Scientist: How does an antibody grip a surface where greasy helical side chains lie among acidic groups and exposed loop backbone? That is the problem at this site on a DUF5615 domain-containing protein from Bacteroidota.

The target is: MIALLFDENIHNGIIRAIRLRNPEIDILRVQDTLLKGKPDEAVLEYALQNRRVLITHDLNSIPPLLTHMHSQGKEHHGVVFVPTSLPIGQVIDDLILFAITGEPEDLKNQALYLPL

The starting antibody Fv is: VH: QVQLVQSGAEVKKPGSSVKVSCKASGGSISDFMVSWVRQAPGQGLEWMGWIFRRIGITNYAQKFQGRVIITADESSNTAYMELNSLKSEDTAVYYCAKETLERSTGPGLIFLFWMDIWGQGTMVTVSS VL: DIVLTQTPLSLPVSLGDQASISCRSSQSVVYGNIPLPFHWYLQKPGQSPKLLIYKVSDRFSGVPDRFSGSGSGTDFTLKISRVEAEDLGVYFCSQVGHRFTYTFGAGTKLELK

The predicted pose of the binder on its target:
Amino acid sequence: MIALLFDENIHNGIIRAIRLRNPEIDILRVQDTLLKGKPDEAVLEYALQNRRVLITHDLNSIPPLLTHMHSQGKEHHGVVFVPTSLPIGQVIDDLILFAITGEPEDLKNQALYLPL
Amino acid sequence: QVQLVQSGAEVKKPGSSVKVSCKASGGSISDFMVSWVRQAPGQGLEWMGWIFRRIGITNYAQKFQGRVIITADESSNTAYMELNSLKSEDTAVYYCAKETLERSTGPGLIFLFWMDIWGQGTMVTVSS
Amino acid sequence: DIVLTQTPLSLPVSLGDQASISCRSSQSVVYGNIPLPFHWYLQKPGQSPKLLIYKVSDRFSGVPDRFSGSGSGTDFTLKISRVEAEDLGVYFCSQVGHRFTYTFGAGTKLELK
């Protein structure tokens, strides 16, 4: 089972729905940590240290950052990109499937784009 | 190993409904996806939908959306497929199948599914 | 919607022949060269379908090594190096699409001449 870290821009309705349907999924929001307002690099470092996969809408700035980190030999614990055009019900279903059926290290140093 | 045993053959009139059962043994029905596939006499395979009881997700083929209801009962370890508003064209053998999930690493992460265990099939005949 | 086109629909053979069945997909599910959600099933007369080949080329447990699968992009092939009587039946290709939906080809009947 994969622990999730939700970026600040992810709709709280998604988080509420996952918690209601599958409360066993370990969820943390960036805004509920010391990372509130911190740059993406700090968020990715926190996620690595805590073995969490980052869930984000930021398809523009995070992919180049991952490429840059890779060129420097820096690791991350995985990122799931959620397009804003994806229906909310499909996002919820895909994230539940991902978290429950995945293993903690499955997405280390990799990216996954929804939909599944 | 998981085994799937289906309910017996049924004869139905047009406009009625049928509910086919698929009982699992050797594993919990909630722990895997169960698909339903039908085959009209002399025809190919047609996927109808699946249920993953543990995560609370069902998905239906567009052709059957609104007519098919797929459920699973954990206490009886049984999945069900109900098809409503039957027509003669719904005459077929109906199969349940267990899917296996594998996570494949490559560029990214890919979830892969295949139907590895099938029930024996249930003949449903729709005639006036 | 994915459409799978199998050819041929009927394949008459003699025992010991090599057989080849083609399946073409209307679209690739996996972007690039690895169309992993592609499978082959065999249905013998009076039986349920059974998984034969999964992930393009992997033989399922108990499947003899005379069966081989290959393909990339939208074009996939199942080969039988030496047909035996137990291989007769209908072969279906399958692709798993968006939201884990299934599409089947129309089937290829492998039968004796």
């Amino acid at each position: 089972m994969i622990a999730l870290l939700f970026d600040e821009n992810i709709h709280n309705g998604i988080i509420r729905a996952i918690r209601l349907r599958n409360p066993e999924i370990d969820i943390l929001r960036v805004q509920d940590t010391l990372l509130k307002g911190k740059p993406d690099e700090a968020v990715l470092e926190y996620a690595l240290q805590n073995r969490r996969v980052l869930i984000t809408h930021d398809l523009n700035s995070i992919p180049p950052l991952l490429t840059h980190m890779h060129s420097q030999g820096k690791e991350h614990h995985g990122v799931v990109f959620v397009p804003t055009s994806l229906p909310i019900g499909q996002v919820i279903d895909d994230l539940i499937l991902f978290a429950i059926t995945g293993e903690p290290e499955d997405l280390k140093n990799q990216a996954l784009y929804l939909p599944l | 190993q998981v085994q799937l045993v289906q309910s017996g053959a049924e004869v139905k009139k047009p406009g009625s409904s049928v509910k086919v059962s698929c009982k699992a043994s050797g594993g919990s029905i909630s722990d895997f996806m169960v698909s339903w596939v039908r085959q009209a006499p002399g025809q190919g395979l047609e996927w109808m939908g699946w249920i993953f009881r543990r995560i609370g997700i069902t998905n239906y083929a567009q052709k059957f959306q609104g007519r098919v209801i797929i459920t699973a009962d954990e206490s009886s370890n049984t999945a069900y497929m109900e098809l409503n508003s039957l027509k003669s064209e719904d005459t077929a053998v109906y199969y349940c199948a267990k899917e296996t999930l594998e996570r494949s690493t490559g560029p990214g992460l890919i979830f892969l599914f295949w139907m590895d265990i099938w029930g024996q099939g249930t003949m449903v005949t729709v005639s006036s | 919607d994915i459409v799978l086109t199998q050819t041929p629909l009927s394949l008459p053979v003699s025992l010991g022949d090599q057989a080849s069945i083609s399946c073409r997909s209307s679209q690739s599910v996996v972007y690039g060269n690895i169309p992993l959600p592609f499978h082959w099933y065999l249905q013998k007369p009076g039986q349920s379908p059974k998984l034969l080949i999964y992930k393009v080329s992997d033989r399922f447990s108990g499947v003899p090594d005379r069966f081989s699968g290959s393909g990339s992009g939208t074009d996939f092939t199942l080969k039988i190096s030496r047909v035996e009587a137990e291989d007769l039946g209908v072969y279906f290709c399958s692709q798993v699409g968006h939201r884990f939906t299934y599409t089947f080809g129309a089937g290829t009947k492998l039968e004796l001449k």

Colleague: It has to cover the nonpolar patch while giving the polar groups partners. Every structure and outcome here is computed, and none rests on a binding measurement. Numbering runs sequentially along each chain, without an antibody numbering scheme. The starting design is our first baseline.

Scientist: What does heavy G106→P/L109→P do?

Colleague: The variant is predicted to bind more weakly. Both positions are in CDR-H3. Heavy P106 rests against target Q110, which the glycine only grazed, but heavy P109 gives up the leucine's contacts with target F98 and D106. Backbone hydrogen bonds from CDR-H2 to target R21 and N22 also go, despite new salt bridges elsewhere. Proline restricts the backbone, so the pair may bend the loop unfavorably.

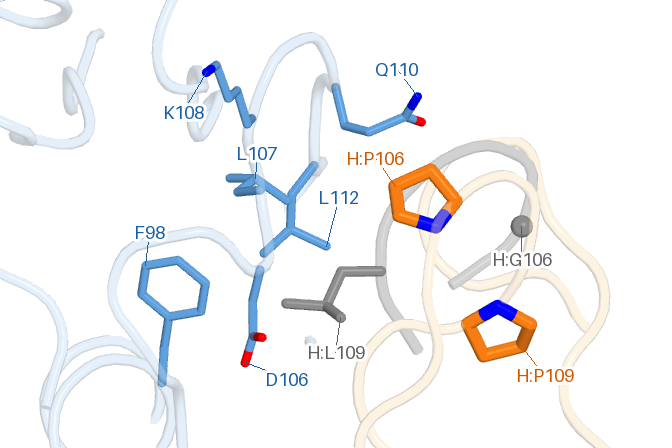
Heavy G106→P/L109→P near target F98, D106 and Q110, with old side chains gray, new ones orange and target residues blue. Each close-up shows one of several predicted models, with close polar atoms joined by dashes; a bond that most other predictions lack is treated as absent in the text.

Scientist: And heavy G56→A with light R99→S?

Colleague: Predicted affinity falls. Heavy G56 in CDR-H2 only brushes target R21, whereas light R99 in CDR-L3 lies against target Q90 and forms a salt bridge with D93. Serine has neither that reach nor that charge, which may explain the decline, but the variant cannot be placed reliably on the target.

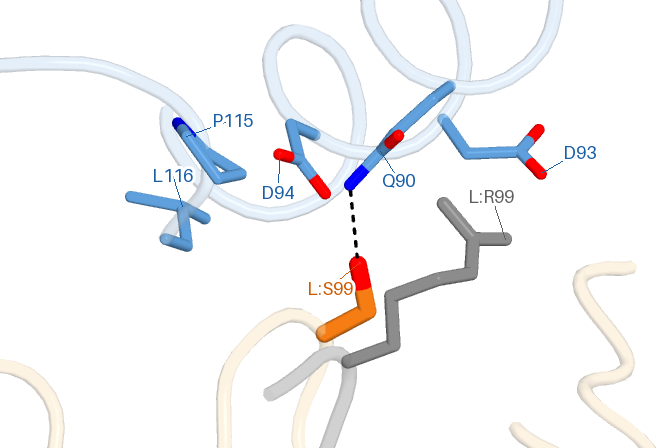
Light R99→S beside target Q90, D93 and D94.

Scientist: How about heavy R54→W/G108→N?

Colleague: The modelled interface deteriorates sharply. In the baseline, heavy R54 in CDR-H2 leans on target I100 and hydrogen-bonds through its backbone to N22, while the backbone of heavy G108 in CDR-H3 bonds to target Q110. Both substitutions change side-chain shape at these sites, but without a dependable binding arrangement neither can be singled out.

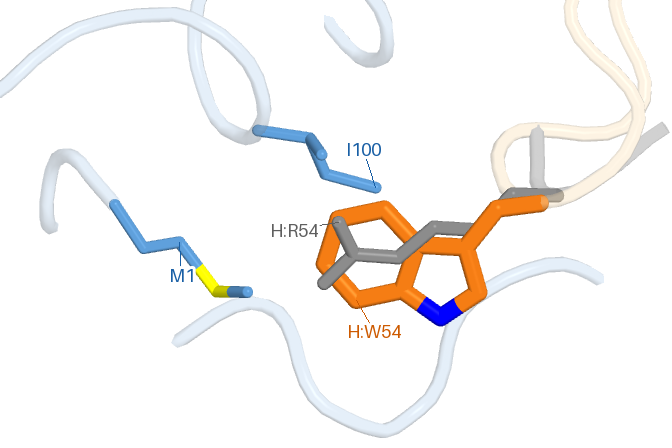
Heavy R54→W near target M1 and I100.

Scientist: What happens with heavy G108→S and light F100→Y?

Colleague: This one is far inferior by the score. Besides altering the glycine that bonds to target Q110, it adds a hydroxyl to the CDR-L3 ring lying against target L97 and L116. A polar group between leucines could be costly, though the variant's position is too uncertain to show that.

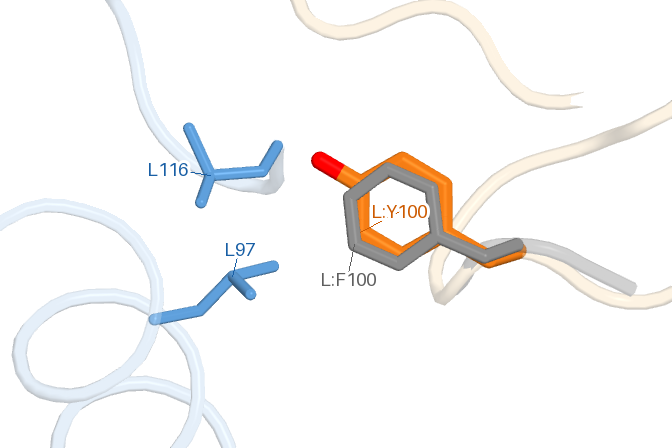
Light F100→Y with target L97 and L116.

Scientist: And light H98→Y/R99→E, both in CDR-L3?

Colleague: Predicted affinity drops steeply. Light H98 has no lasting target contact in this baseline, but light R99 pairs with target D93, and glutamate would set a negative charge beside that aspartate. Repulsion is a reasonable inference, although no trustworthy complex emerges and the tyrosine may contribute.

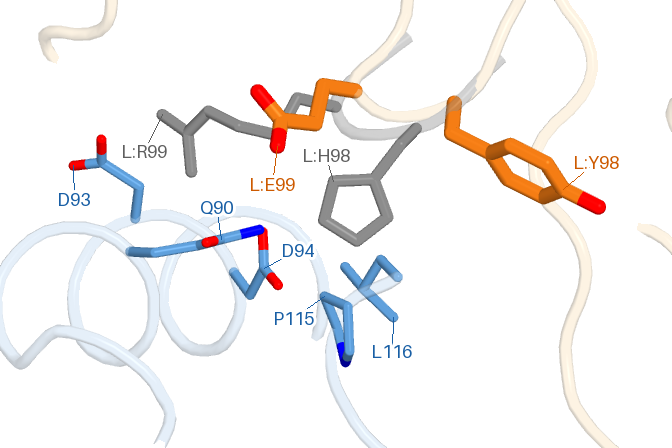
Light H98→Y/R99→E near target Q90, D93, D94, P115 and L116.

Scientist: What comes of heavy F52→R/G108→S with light R99→Y?

Colleague: It is predicted to bind much more weakly. Heavy F52 in CDR-H2 covers target L97 and T101, a largely nonpolar spot that seems ill suited to arginine. Tyrosine cannot replace the salt bridge from light R99 to target D93, and the glycine facing target Q110 changes too. The new contacts cannot be read with confidence.

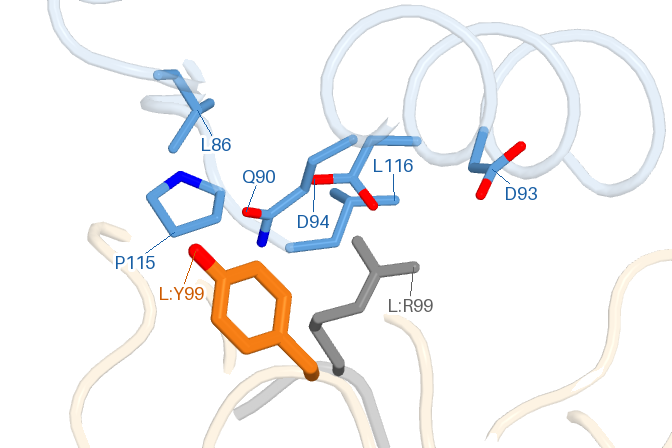
Light R99→Y near target Q90, D93 and D94, with the variant superimposed on the baseline's pose.

Scientist: Then heavy I55→H with light F100→M?

Colleague: The modelled interface deteriorates greatly. Heavy I55 in CDR-H2 nestles against target I96, L97 and I100, and its backbone bonds to R21. Histidine would bring a polar ring to that greasy patch, while methionine removes the flat ring facing target L97 and L116. Either might hurt, and no reliable placement tells them apart.

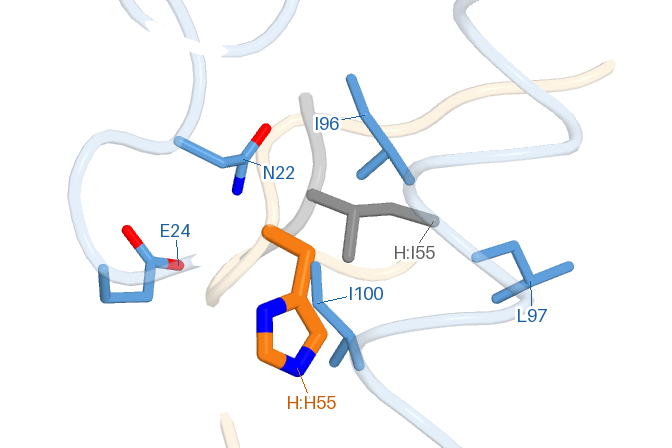
Heavy I55→H near target I96, L97 and I100.

Scientist: How does heavy I57→L/G108→Y fare?

Colleague: It is inferior by the score. Leucine shifts the branch point of a CDR-H2 side chain resting on target D93, and tyrosine adds a large ring where the glycine backbone meets target Q110. Crowding is conceivable, but how this variant sits remains unresolved.

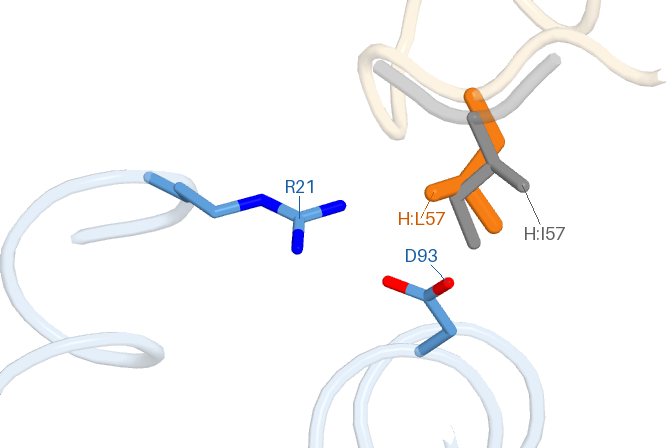
Heavy I57→L beside target R21 and D93.

Scientist: What about heavy I55→A/L101→R?

Colleague: Predicted affinity rises, and this becomes the baseline. Heavy L101 in CDR-H3 simply touched target T101. The arginine keeps that contact, hydrogen-bonds to the threonine's backbone and forms a salt bridge with target D106, which heavy R103 relinquishes. Its long, charged side chain seems to suit this acidic edge.

Heavy A55 loses the isoleucine's nonpolar contacts but retains the backbone bond to target R21. The antibody shifts, bringing heavy W50 against target L97 and heavy F52 against target I100. The smaller residue may allow that move, though the two substitutions are not tested separately.

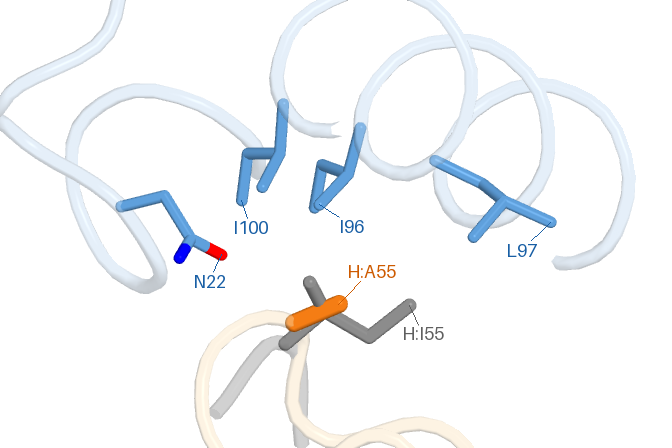
Heavy I55→A near target N22, I96, L97 and I100.

Scientist: From there, what does heavy R54→A/A55→L give?

Colleague: A variant predicted to bind far more weakly. These positions bond to target N22 and R21 through their backbones, which the new residues could in principle still do. Leucine may crowd the shifted interface, or the arginine side chain may matter, but there is no convincing complex to decide it.

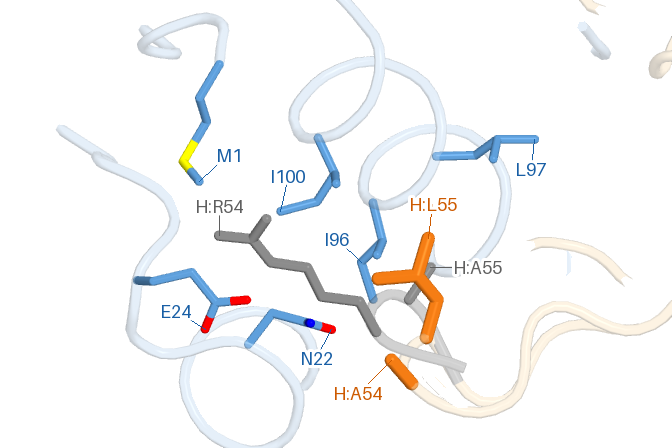
Heavy R54→A/A55→L near target N22, E24, I96, L97 and I100.

Scientist: And heavy G108→N/F111→W with light P37→R?

Colleague: The modelled interface improves, so all three carry forward into a new baseline. Heavy F111 in CDR-H3 touched target L112 and L116. Tryptophan keeps those, reaches target F98, G102 and L107, and hydrogen-bonds to T101. A broader ring with an NH donor plausibly suits a nonpolar hollow with a polar rim.

Heavy N108 skims target A111 and Y113, where the glycine by now only skimmed D106 and Q110. Light R37 in CDR-L1 just reaches target L116, which the proline did not. Heavy R103 also regains its salt bridge to target D106, while heavy W50 leaves target L97. The tryptophan is the likeliest contributor, but it is not isolated.

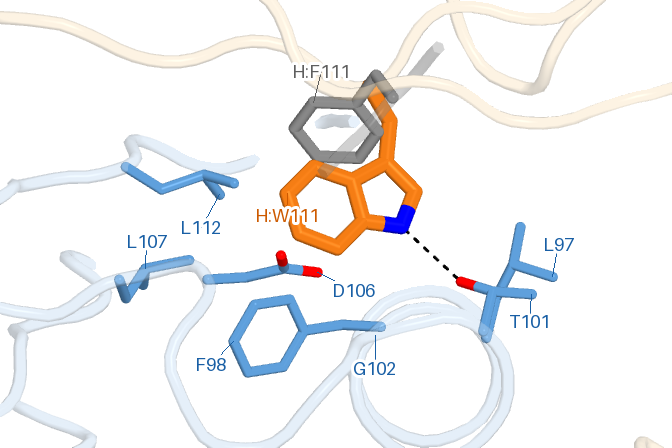
Heavy F111→W among target F98, T101, G102, L107 and L112.

Scientist: What is the effect of heavy F52→L/I57→Y?

Colleague: Predicted affinity declines. Heavy F52 lies snugly across target L97, I100 and T101, whereas leucine makes only glancing contact with them. Heavy Y57 rests on target D93 just as the isoleucine did. Lost aromatic coverage of the helix is the more apparent explanation.

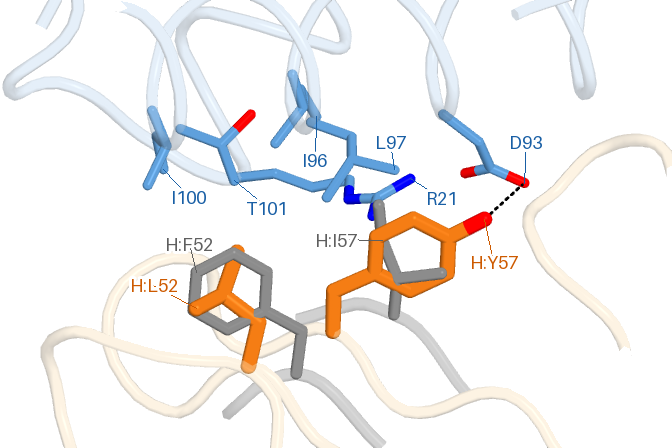
Heavy F52→L/I57→Y with target D93, L97, I100 and T101.

Scientist: And heavy G56→A/L109→P with light F100→L?

Colleague: By the score, it is inferior. In this baseline heavy L109 contacts target L107, Q110 and L112, and pairs backbone to backbone with A111. Proline, shorter and lacking an amide hydrogen, keeps only target Q110. Light L100 still meets target L116 but loses L97, and the salt bridge from heavy R101 to target D106 goes. Heavy A56 gains a backbone bond to target R21, evidently not enough to compensate.

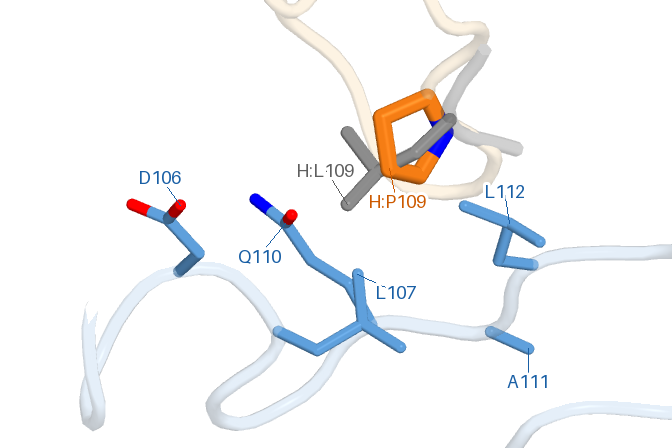
Heavy L109→P beside target L107, Q110, A111 and L112.

Scientist: What about light Y31→D/I34→G, in CDR-L1?

Colleague: The variant is predicted to bind more tightly and takes over as the baseline. Neither position holds a steady target contact before or after, so direct contacts do not explain it. Nearby, light N33 gains a hydrogen bond to the backbone of target Y113, perhaps because glycine lets the loop rearrange. Heavy W111 reaches target I2 and heavy R103 adds a salt bridge to target E103, although heavy L109 loses its backbone pairing with target A111.

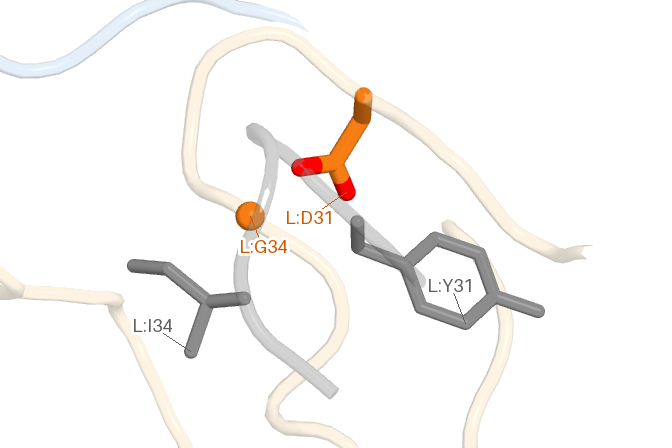
Light Y31→D/I34→G, with no target residue close enough to be drawn.

Scientist: How does heavy I57→V/F113→K compare?

Colleague: The modelled interface deteriorates. Valine still touches target D93, but lysine abandons the contact that heavy F113 in CDR-H3 makes with target T101. The CDR-H2 backbone bonds to target R21 and N22 also disappear, while CDR-H3 gains some contacts. The phenylalanine may help seat the loops, though the valine could share responsibility.

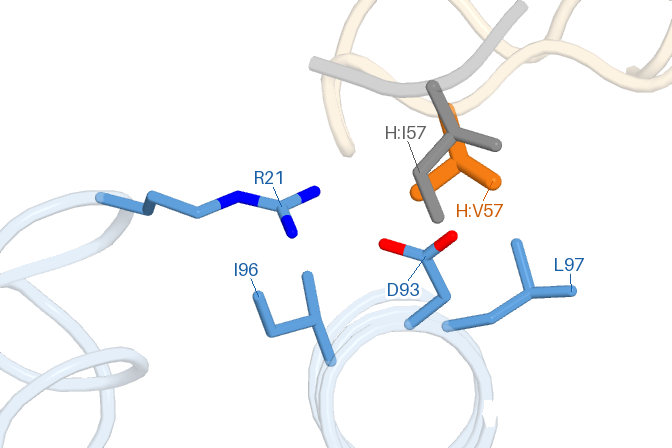
Heavy I57→V near target R21, D93, I96 and L97.

Scientist: And heavy W111→T with light R37→F/H98→N?

Colleague: Predicted affinity falls a long way. Threonine merely grazes target T101, leaving the tryptophan's hollow around target I2, F98, L112 and L116 unfilled. In the baseline, light R37 and H98 both hydrogen-bond to the backbone of target L116, and the histidine also touches P115. Neither replacement keeps a stable contact, so burial and hydrogen bonding are lost together.

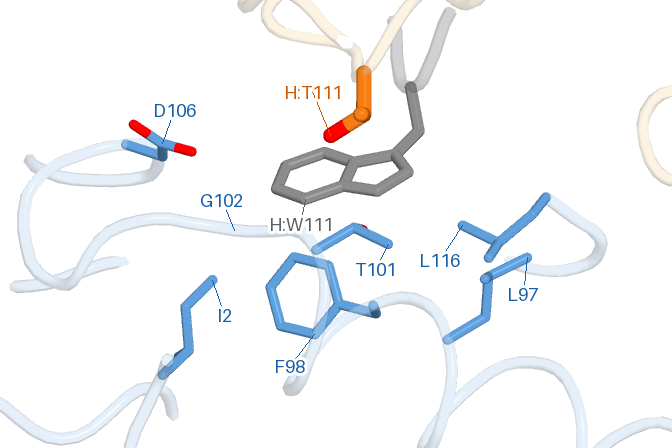
Heavy W111→T among target I2, F98, T101 and L116.

Scientist: What does heavy R101→I/W111→F do?

Colleague: It is predicted to bind more weakly. Isoleucine only brushes target L97 and T101, without the arginine's hydrogen bond to the T101 backbone or its salt bridge to D106. Phenylalanine keeps target F98, L112 and L116, but loses I2, G102, D106 and the hydrogen bond to T101. Nonpolar bulk alone seems insufficient at this pair of positions.

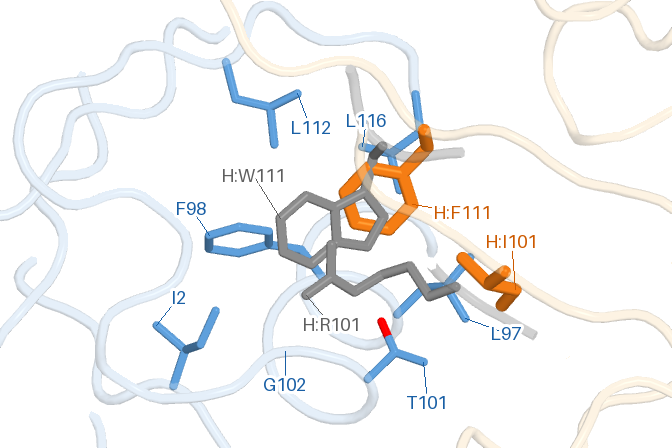
Heavy R101→I/W111→F near target L97, F98, T101, L112 and L116.

Scientist: Which design comes out best overall?

Colleague: The one carrying heavy I55→A/L101→R/G108→N/F111→W and light Y31→D/I34→G/P37→R. It is far superior to the start by the score, and its interface is predicted with confidence.

Its sequence is: VH: QVQLVQSGAEVKKPGSSVKVSCKASGGSISDFMVSWVRQAPGQGLEWMGWIFRRAGITNYAQKFQGRVIITADESSNTAYMELNSLKSEDTAVYYCAKETRERSTGPNLIWLFWMDIWGQGTMVTVSS VL: DIVLTQTPLSLPVSLGDQASISCRSSQSVVDGNGPLRFHWYLQKPGQSPKLLIYKVSDRFSGVPDRFSGSGSGTDFTLKISRVEAEDLGVYFCSQVGHRFTYTFGAGTKLELK

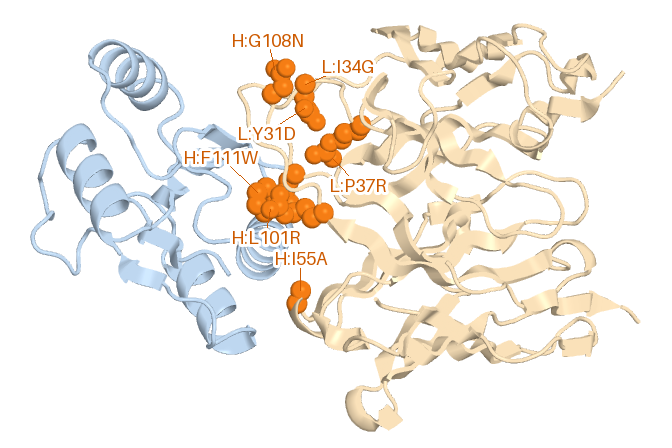
The final complex, with the target pale blue, the binder pale orange and side chains that differ from the start as orange spheres.

Scientist: So what does this target want from a binder?

Colleague: The predictions favor aromatic cover over its nonpolar center: tryptophan at heavy 111 against target F98, L112 and L116, and phenylalanines at heavy 52 and light 100 around target L97. Heavy L109 and F113 extend that cover. Around it they favor arginines, at heavy 101 and 103 for target D106 and E103, and at light 99 for target D93.

Backbone hydrogen bonds secure the edges, from heavy R54 and a small heavy A55 to target N22 and R21, and from light N33, R37 and H98 to the target's C-terminal stretch. The predictions disfavor shrinking the central aromatics, giving them polar replacements, removing the arginine at light 99 or putting proline at heavy 109. Since every variant combines substitutions, each single-position preference remains an inference.